The binder, a nanobody, covers a mostly helical surface of FliS, the flagellar export chaperone from Pseudomaricurvus. A hydrophobic patch of leucine, isoleucine and methionine lies in the middle, with polar and charged side chains around it. All structures and binding effects described here are inferred by computation, and none has been observed experimentally.

Target sequence: MKGPELYRQIDLKAKVYSASPHQLIALMYEGVLTSLAEARQAMESNQLSAKGQHITKAITILSGLRESLDLSIESDFPHNLDNLYDYMQRRLLQASTEMDVSMIEEVSELLLVVKSGWDQIKPQRPESR

Starting nanobody: EVQLVESGGGLVQPGGSLRLSCAASDYISSFKVLGWYRQAPGKGREFVAAILRYDIELYADSVKGRFTISRDNSKNTVYLQMNSLRAEDTAVYYCAAAERIISLYYYWGQGTQVTVSS

The two are predicted to dock like this:
Amino acid sequence: MKGPELYRQIDLKAKVYSASPHQLIALMYEGVLTSLAEARQAMESNQLSAKGQHITKAITILSGLRESLDLSIESDFPHNLDNLYDYMQRRLLQASTEMDVSMIEEVSELLLVVKSGWDQIKPQRPESR
Amino acid sequence: EVQLVESGGGLVQPGGSLRLSCAASDYISSFKVLGWYRQAPGKGREFVAAILRYDIELYADSVKGRFTISRDNSKNTVYLQMNSLRAEDTAVYYCAAAERIISLYYYWGQGTQVTVSS
């Protein structure tokens, strides 16, 4: 038995079954919706630099949402949701290029449907221990 | 096995600032979630801030505008800059990491105490 290793602490993992993953995704949806509202306002005020910044932020958060999906599971749902996020990103680029507020509103409405479904999911109850 | 070690806590007056650091034993670039949670005495652990891939930053409403999360992959470290501290920010702050956002167990540090008091 080695002397110094006798004092090693036991590694502990704490399982957290709080609403934390659910909350992170909800905050991402809110972030996209906020950025889209700001982009719409910037387009209506002809503020091209601000509009570009807000569209880029929305697209970036959508990339994070796509990265959160587990595409290795055998189900069409994650792939369909990934395709929907991809469509949103492509539509936002088009909205920015054409200065078309209605395309931003289209993406916002789609995202509100997705967010509504997400908000209705209750976090899984923690396992004992 | 991942180990996370927090540092930078302490006693500070209201309105003051602290910078927390979290050193990881594994490359932080391999985690999709790096973040900070806190637990005040007698309360549950609550979310404070997270940094995701593409440097997406998320904040609890109670800290938005006052706290900034960042990371330095070359130092394998996550930071939380805390400005305009209030008594309500008093808590043990925990660094957290996860390989995926959804349906994952998080790795946790041992915590660092932050006390905001006159």
């Amino acid at each position: 038995m080695k002397g110094p290793e006798l004092y090693r602490q036991i590694d502990l993992k704490a399982k957290v079954y709080s609403a934390s993953p659910h909350q992170l995704i909800a905050l991402m949806y809110e972030g996209v919706l906020t950025s889209l509202a700001e982009a719409r306002q910037a387009m209506e005020s002809n503020q091209l630099s601000a509009k570009g910044q807000h569209i880029t932020k929305a697209i970036t958060i959508l990339s994070g949402l796509r990265e959160s999906l587990d595409l290795s599971i055998e189900s069409d749902f994650p792939h369909n949701l990934d395709n929907l996020y991809d469509y949103m990103q492509r539509r936002l680029l088009q909205a920015s290029t054409e200065m078309d507020v209605s395309m931003i509103e289209e993406v916002s409405e789609l995202l509100l449907v997705v967010k509504s479904g997400w908000d209705q999911i209750k976090p899984q109850r923690p396992e004992s221990r | 096995e991942v180990q996370l070690v927090e540092s930078g806590g302490g006693l500070v007056q209201p309105g003051g600032s602290l910078r927390l650091s979290c050193a990881a034993s594994d490359y932080i670039s391999s985690f999709k979630v790096l973040g900070w949670y806190r637990q005040a005495p007698g309360k549950g652990r609550e979310f404070v801030a997270a940094i995701l891939r593409y440097d997406i930053e998320l904040y609890a409403d109670s800290v938005k505008g006052r706290f900034t999360i960042s990371r330095d992959n070359s130092k394998n470290t996550v930071y939380l800059q805390m400005n305009s501290l209030r008594a309500e920010d008093t808590a043990v702050y925990y660094c957290a990491a996860a390989e995926r956002i959804i349906s994952l167990y998080y790795y946790w540090g041992q915590g660092t105490q932050v006390t905001v008091s006159s």

Numbering runs sequentially along each chain and follows no antibody scheme. In the starting model, the target's L24, I25, L27 and M28 are covered by the binder's V33 (CDR1), F47 (framework), L52 and L58 (CDR2), and I101 and I102 (CDR3). Beside this patch, the binder's K32, R53 and Y54 gather around the target's E67. Every mutation below is in the binder and is made on the best design so far.

## Variant 1: R100K

R100K, in CDR3, is predicted to be neutral. The arginine forms a salt bridge with the target's D70, whereas the lysine keeps the charge but finds no lasting partner. The binder's I101 also loses contact with the target's L24, and its W108 with the target's V16. Since these losses have little net effect, the salt bridge seems dispensable. The starting design remains the best so far.

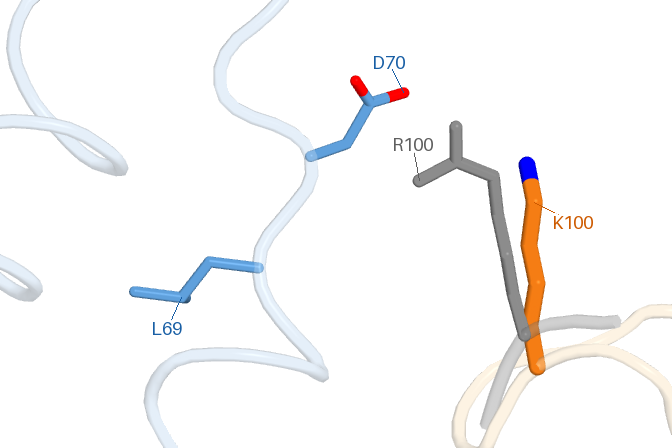
R100K near the target's L69 and D70, with the old side chain in gray, the new one in orange and target residues in blue. Only one of the repeated predictions is pictured each time, with dashes for its possible hydrogen bonds; a bond that most other predictions lack is treated as absent in the text.

## Variant 2: I56M

I56M gives a poorer predicted binder. In CDR2, the isoleucine rests against the target's T60 and I61. Methionine is also hydrophobic, but longer and more flexible, so it may fill this spot less neatly. The variant cannot be placed reliably on the target, which leaves that explanation tentative, and I56 stays.

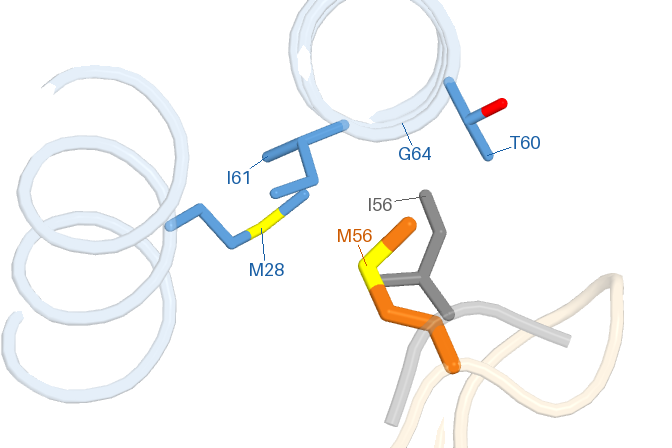
I56M with the target's M28, T60, I61 and G64.

## Variant 3: Y107P

Y107P is expected to reduce affinity. The tyrosine, at the end of CDR3, lies against the target's K13. Proline removes the aromatic ring and the backbone NH and restricts the chain's conformation. With no dependable model of the complex, a lost contact cannot be told apart from a distorted loop. The mutation is dropped.

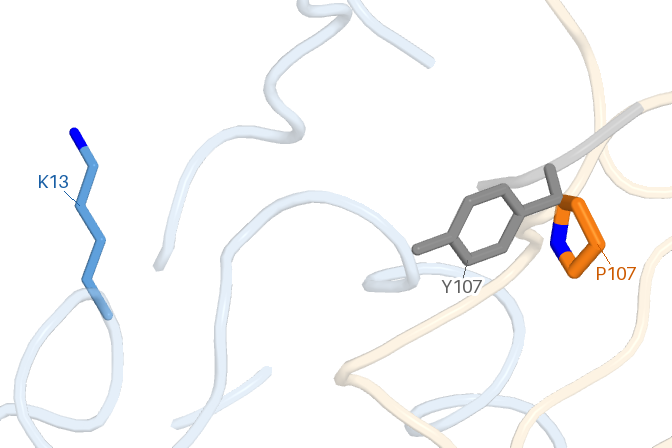
Y107P beside the target's K13.

## Variant 4: A50K

A50K comes out far behind in the prediction. This CDR2 alanine only grazes the target's L24, but a light contact need not mean spare room. Lysine would bring a long, charged side chain up to the hydrophobic patch, where it probably clashes or loses its surrounding water. No trustworthy binding mode emerges, and A50 is kept.

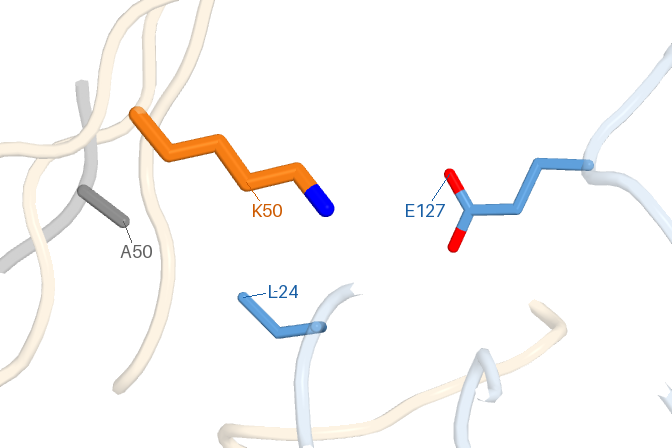
A50K with the target's L24 and E127.

## Variant 5: R53F/I56L

The CDR2 pair R53F/I56L is predicted to be deleterious. R53 lies along the target's E67 and forms a salt bridge with it, which phenylalanine cannot do. Leucine moves the branch point of the side chain that meets the target's T60 and I61. The variant's placement is uncertain, and either mutation or both could be responsible. Neither is carried forward.

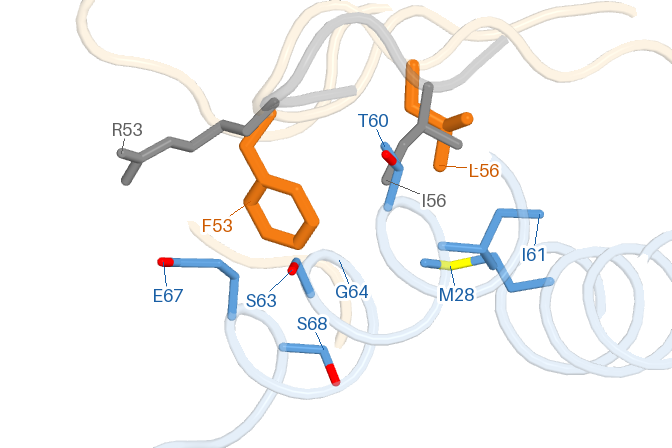
R53F/I56L with the target's M28, T60, I61, S63, G64, E67 and S68.

## Variant 6: L58I

L58I comes out behind in the prediction. The CDR2 leucine nestles among the target's L24, L27 and M28. Isoleucine has the same size and similar hydrophobicity but branches closer to the backbone, so the result suggests that shape matters here. The model is too uncertain to show how the new side chain sits, and leucine stays.

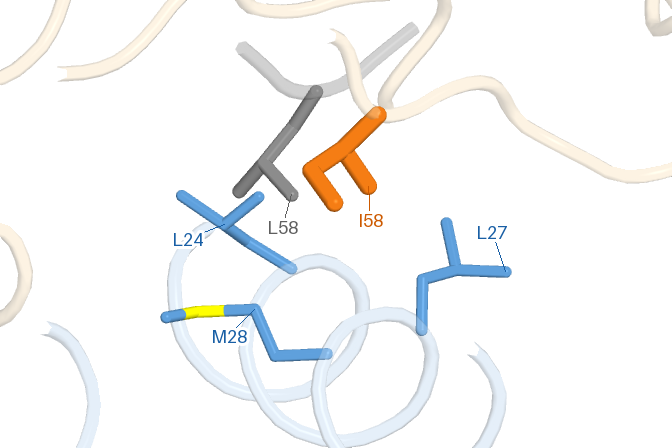
L58I facing the target's L24, L27 and M28.

## Variant 7: L58T

L58T is a much poorer predicted binder, again without a reliable placement. Threonine branches early, like isoleucine, but is also smaller and carries a hydroxyl. It would plausibly leave the target's L24, L27 and M28 partly uncovered while burying a polar group, which fits the larger penalty. The starting design is still the best so far.

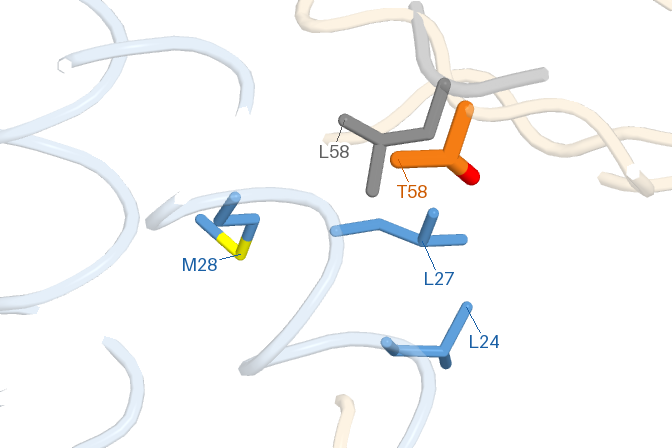
L58T facing the target's L24, L27 and M28.

## Variant 8: Y106L

Y106L is expected to lower affinity. This CDR3 tyrosine only brushes the target's S20, P21 and L24, and the leucine variant yields no convincing complex, so the contacts do not explain the loss. The flat ring may suit this surface or help support the binder's own loop. Y106 is retained.

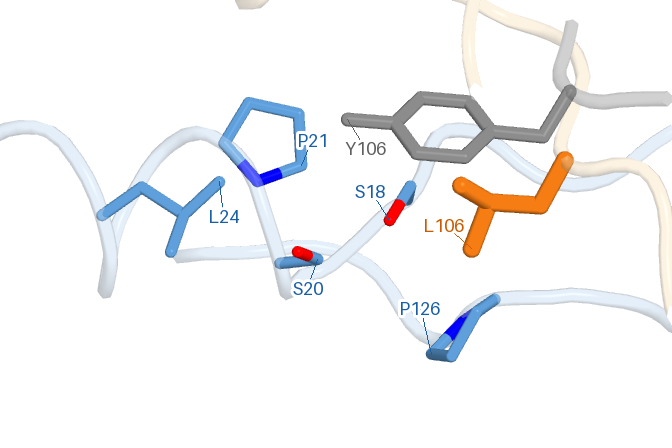
Y106L with the target's S18, S20, P21, L24 and P126.

## Variant 9: R100D

R100D is predicted to be deleterious. It replaces the salt bridge partner of the target's D70 with another acid, and the resulting complex is poorly defined. Lysine was tolerated here without forming the bridge, so the likelier problem is a negative charge close to the target's D70 and E67. The arginine stays.

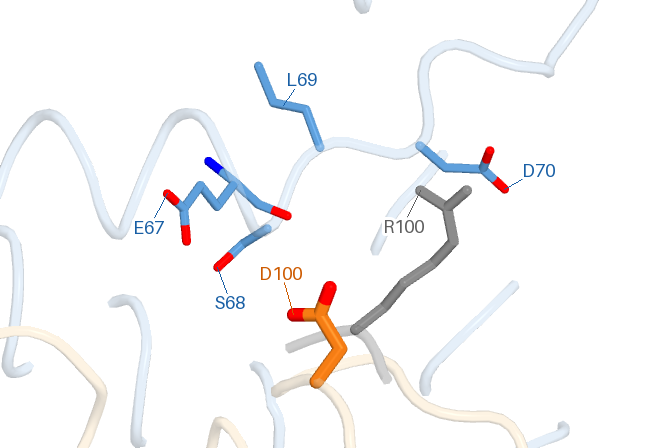
R100D near the target's E67, S68, L69 and D70.

## Variant 10: Y54S/Y106R

Y54S/Y106R falls far behind in the prediction. In CDR2, Y54 spreads across the target's T60, S63, G64 and E67 and hydrogen bonds to E67, a surface that serine is too small to cover. In CDR3, arginine puts a charge where tyrosine skimmed the target's S20, P21 and L24. No credible binding mode is found, and this variant cannot separate the two effects. Both mutations are discarded.

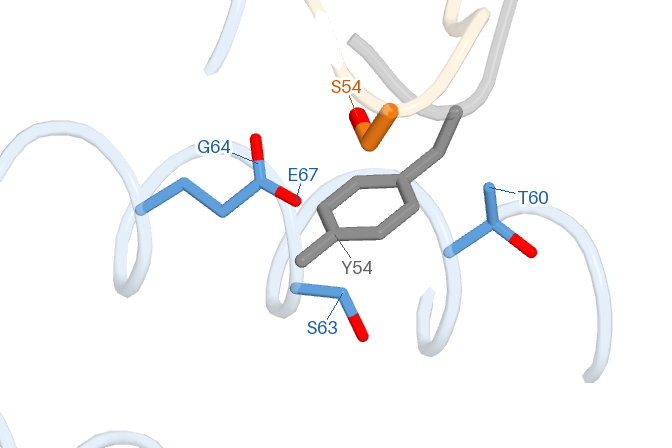
Y54S with the target's T60, S63, G64 and E67.

## Variant 11: Y105K

Y105K is a better predicted binder. The CDR3 tyrosine leans on the target's K15 and Y17, while the lysine makes no persistent contact with the target. The contact between the binder's W108 and the target's V16 disappears too. These losses do not explain a gain, though a flexible, water-friendly residue might let the loop settle more comfortably. This becomes the best design so far.

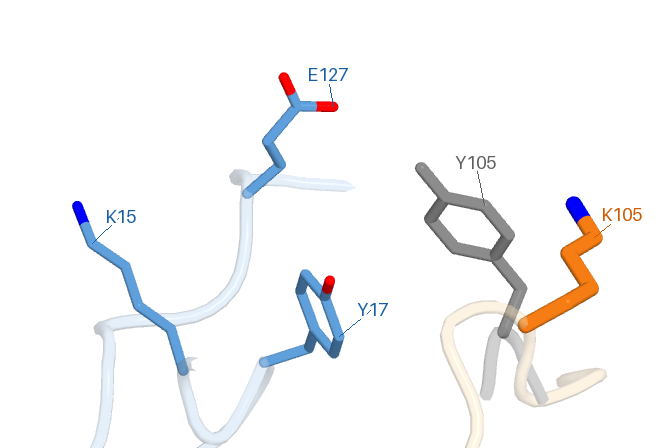
Y105K with the target's K15, Y17 and E127.

## Variant 12: L104E

Added to Y105K, L104E is expected to enhance affinity. The CDR3 leucine makes only glancing contact with the target's Y17, and the glutamate just reaches the target's K15. Trading a little-used hydrophobic group for an acid near a lysine is chemically reasonable, but no salt bridge appears, so any electrostatic benefit is an inference. E104 is carried forward with K105.

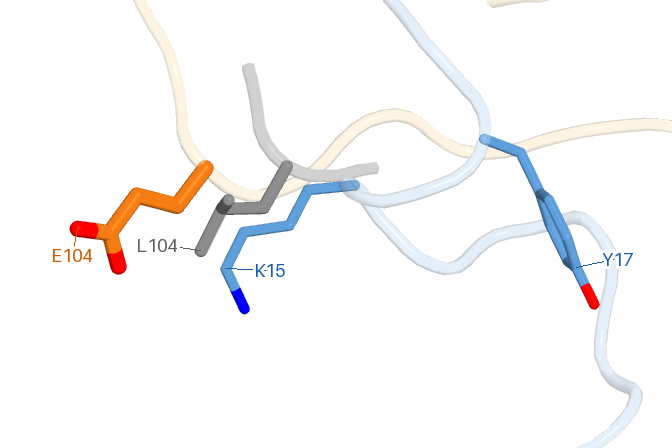
L104E near the target's K15 and Y17.

## Variant 13: K32S/V33L

The CDR1 pair K32S/V33L comes out ahead in the prediction. The salt bridge from K32 to the target's E67 gives way to a hydrogen bond from serine, so a short polar residue can also serve that acid. Leucine keeps the valine's contact with the target's L24 and may fill the space better. Neither mutation can be credited alone, and both join the best design so far.

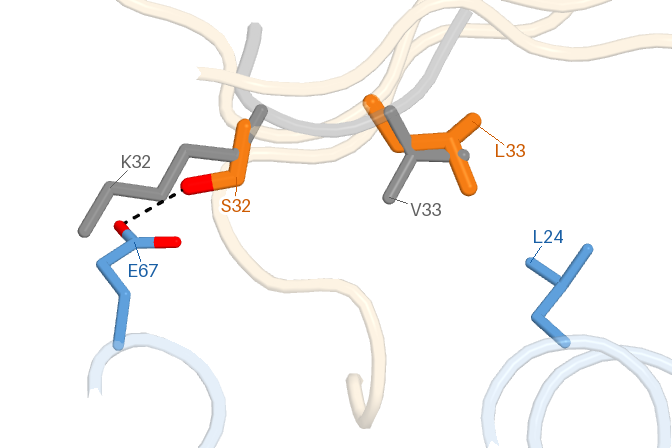
K32S/V33L with the target's L24 and E67.

## Variant 14: L33M

L33M is predicted to be beneficial. Methionine sits against the target's L24, just as leucine does, but the binder shifts its position on the target. The unbranched, flexible side chain may allow a better overall fit without needing a new partner. M33 is adopted.

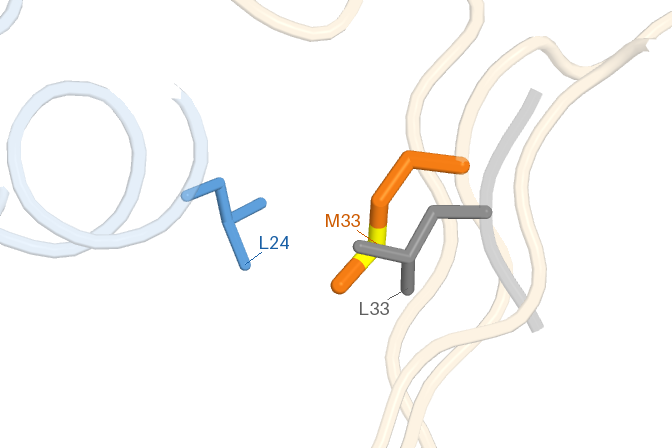
L33M against the target's L24.

## Variant 15: Y106R

Y106R, now on its own, is expected to reduce affinity sharply. In the best design so far, the tyrosine rests on the target's P21, a favorable pairing of aromatic and proline rings. Arginine only skims the target's S20, P21 and L24, and the hydrogen bond from the binder's S32 to the target's E67 is lost as well. Together with Y106L, this suggests that the ring matters. Y106R could also account for much of the loss in variant 10, leaving the effect of Y54S unresolved. The tyrosine stays.

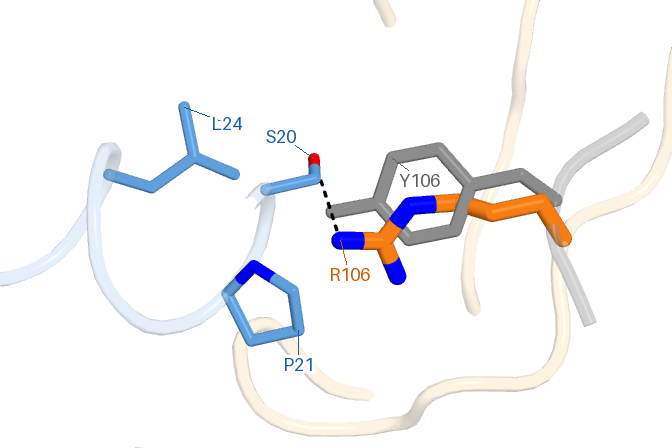
Y106R with the target's S20, P21 and L24.

## What the predictions favor

The best design overall is variant 14, which carries K32S/V33M/L104E/Y105K. It is a far better predicted binder than the start, and its interface is modelled with confidence.

Final nanobody: EVQLVESGGGLVQPGGSLRLSCAASDYISSFSMLGWYRQAPGKGREFVAAILRYDIELYADSVKGRFTISRDNSKNTVYLQMNSLRAEDTAVYYCAAAERIISEKYYWGQGTQVTVSS

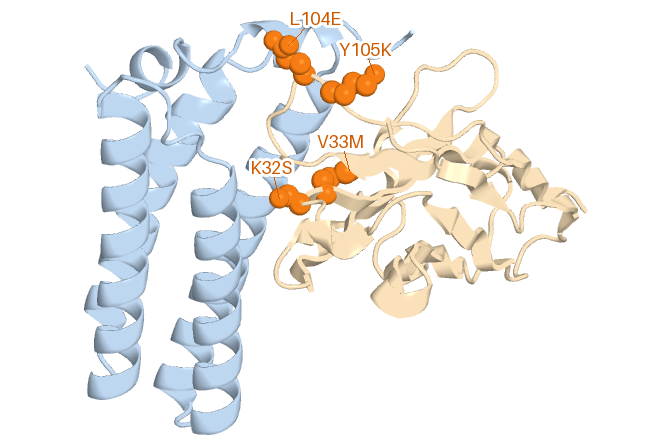
The final complex, with the target in pale blue, the binder in pale orange and side chains that differ from the start as orange spheres.

The predictions favor well-fitted hydrophobic side chains over the target's L24, I25, L27 and M28, supplied by the binder's M33, F47, L52, L58, I101 and I102. Shape counts: position 58 prefers leucine to isoleucine or threonine, and position 33 prefers methionine to leucine. Nearby, the binder's I56 suits the target's T60 and I61 better than methionine does, and its Y106 is best left aromatic against the target's P21.

Around this core, the favored design offers polar partners. The binder's S32 and R53 engage the target's E67, its Y37 hydrogen bonds to the target's S20, and its R100 now bonds to the backbone of the target's S68 and L69. Position 100 accepts either arginine or lysine. The binder's Y54 covers the target's S63 and G64, though it was never changed alone. At the CDR3 edge, charged residues are preferred at 104 and 105, with E104 ending up against the target's Y17.

The predictions argue against a long, charged side chain at binder position 50 or 106, a small polar one at 58, an acid at 100 and a proline at 107.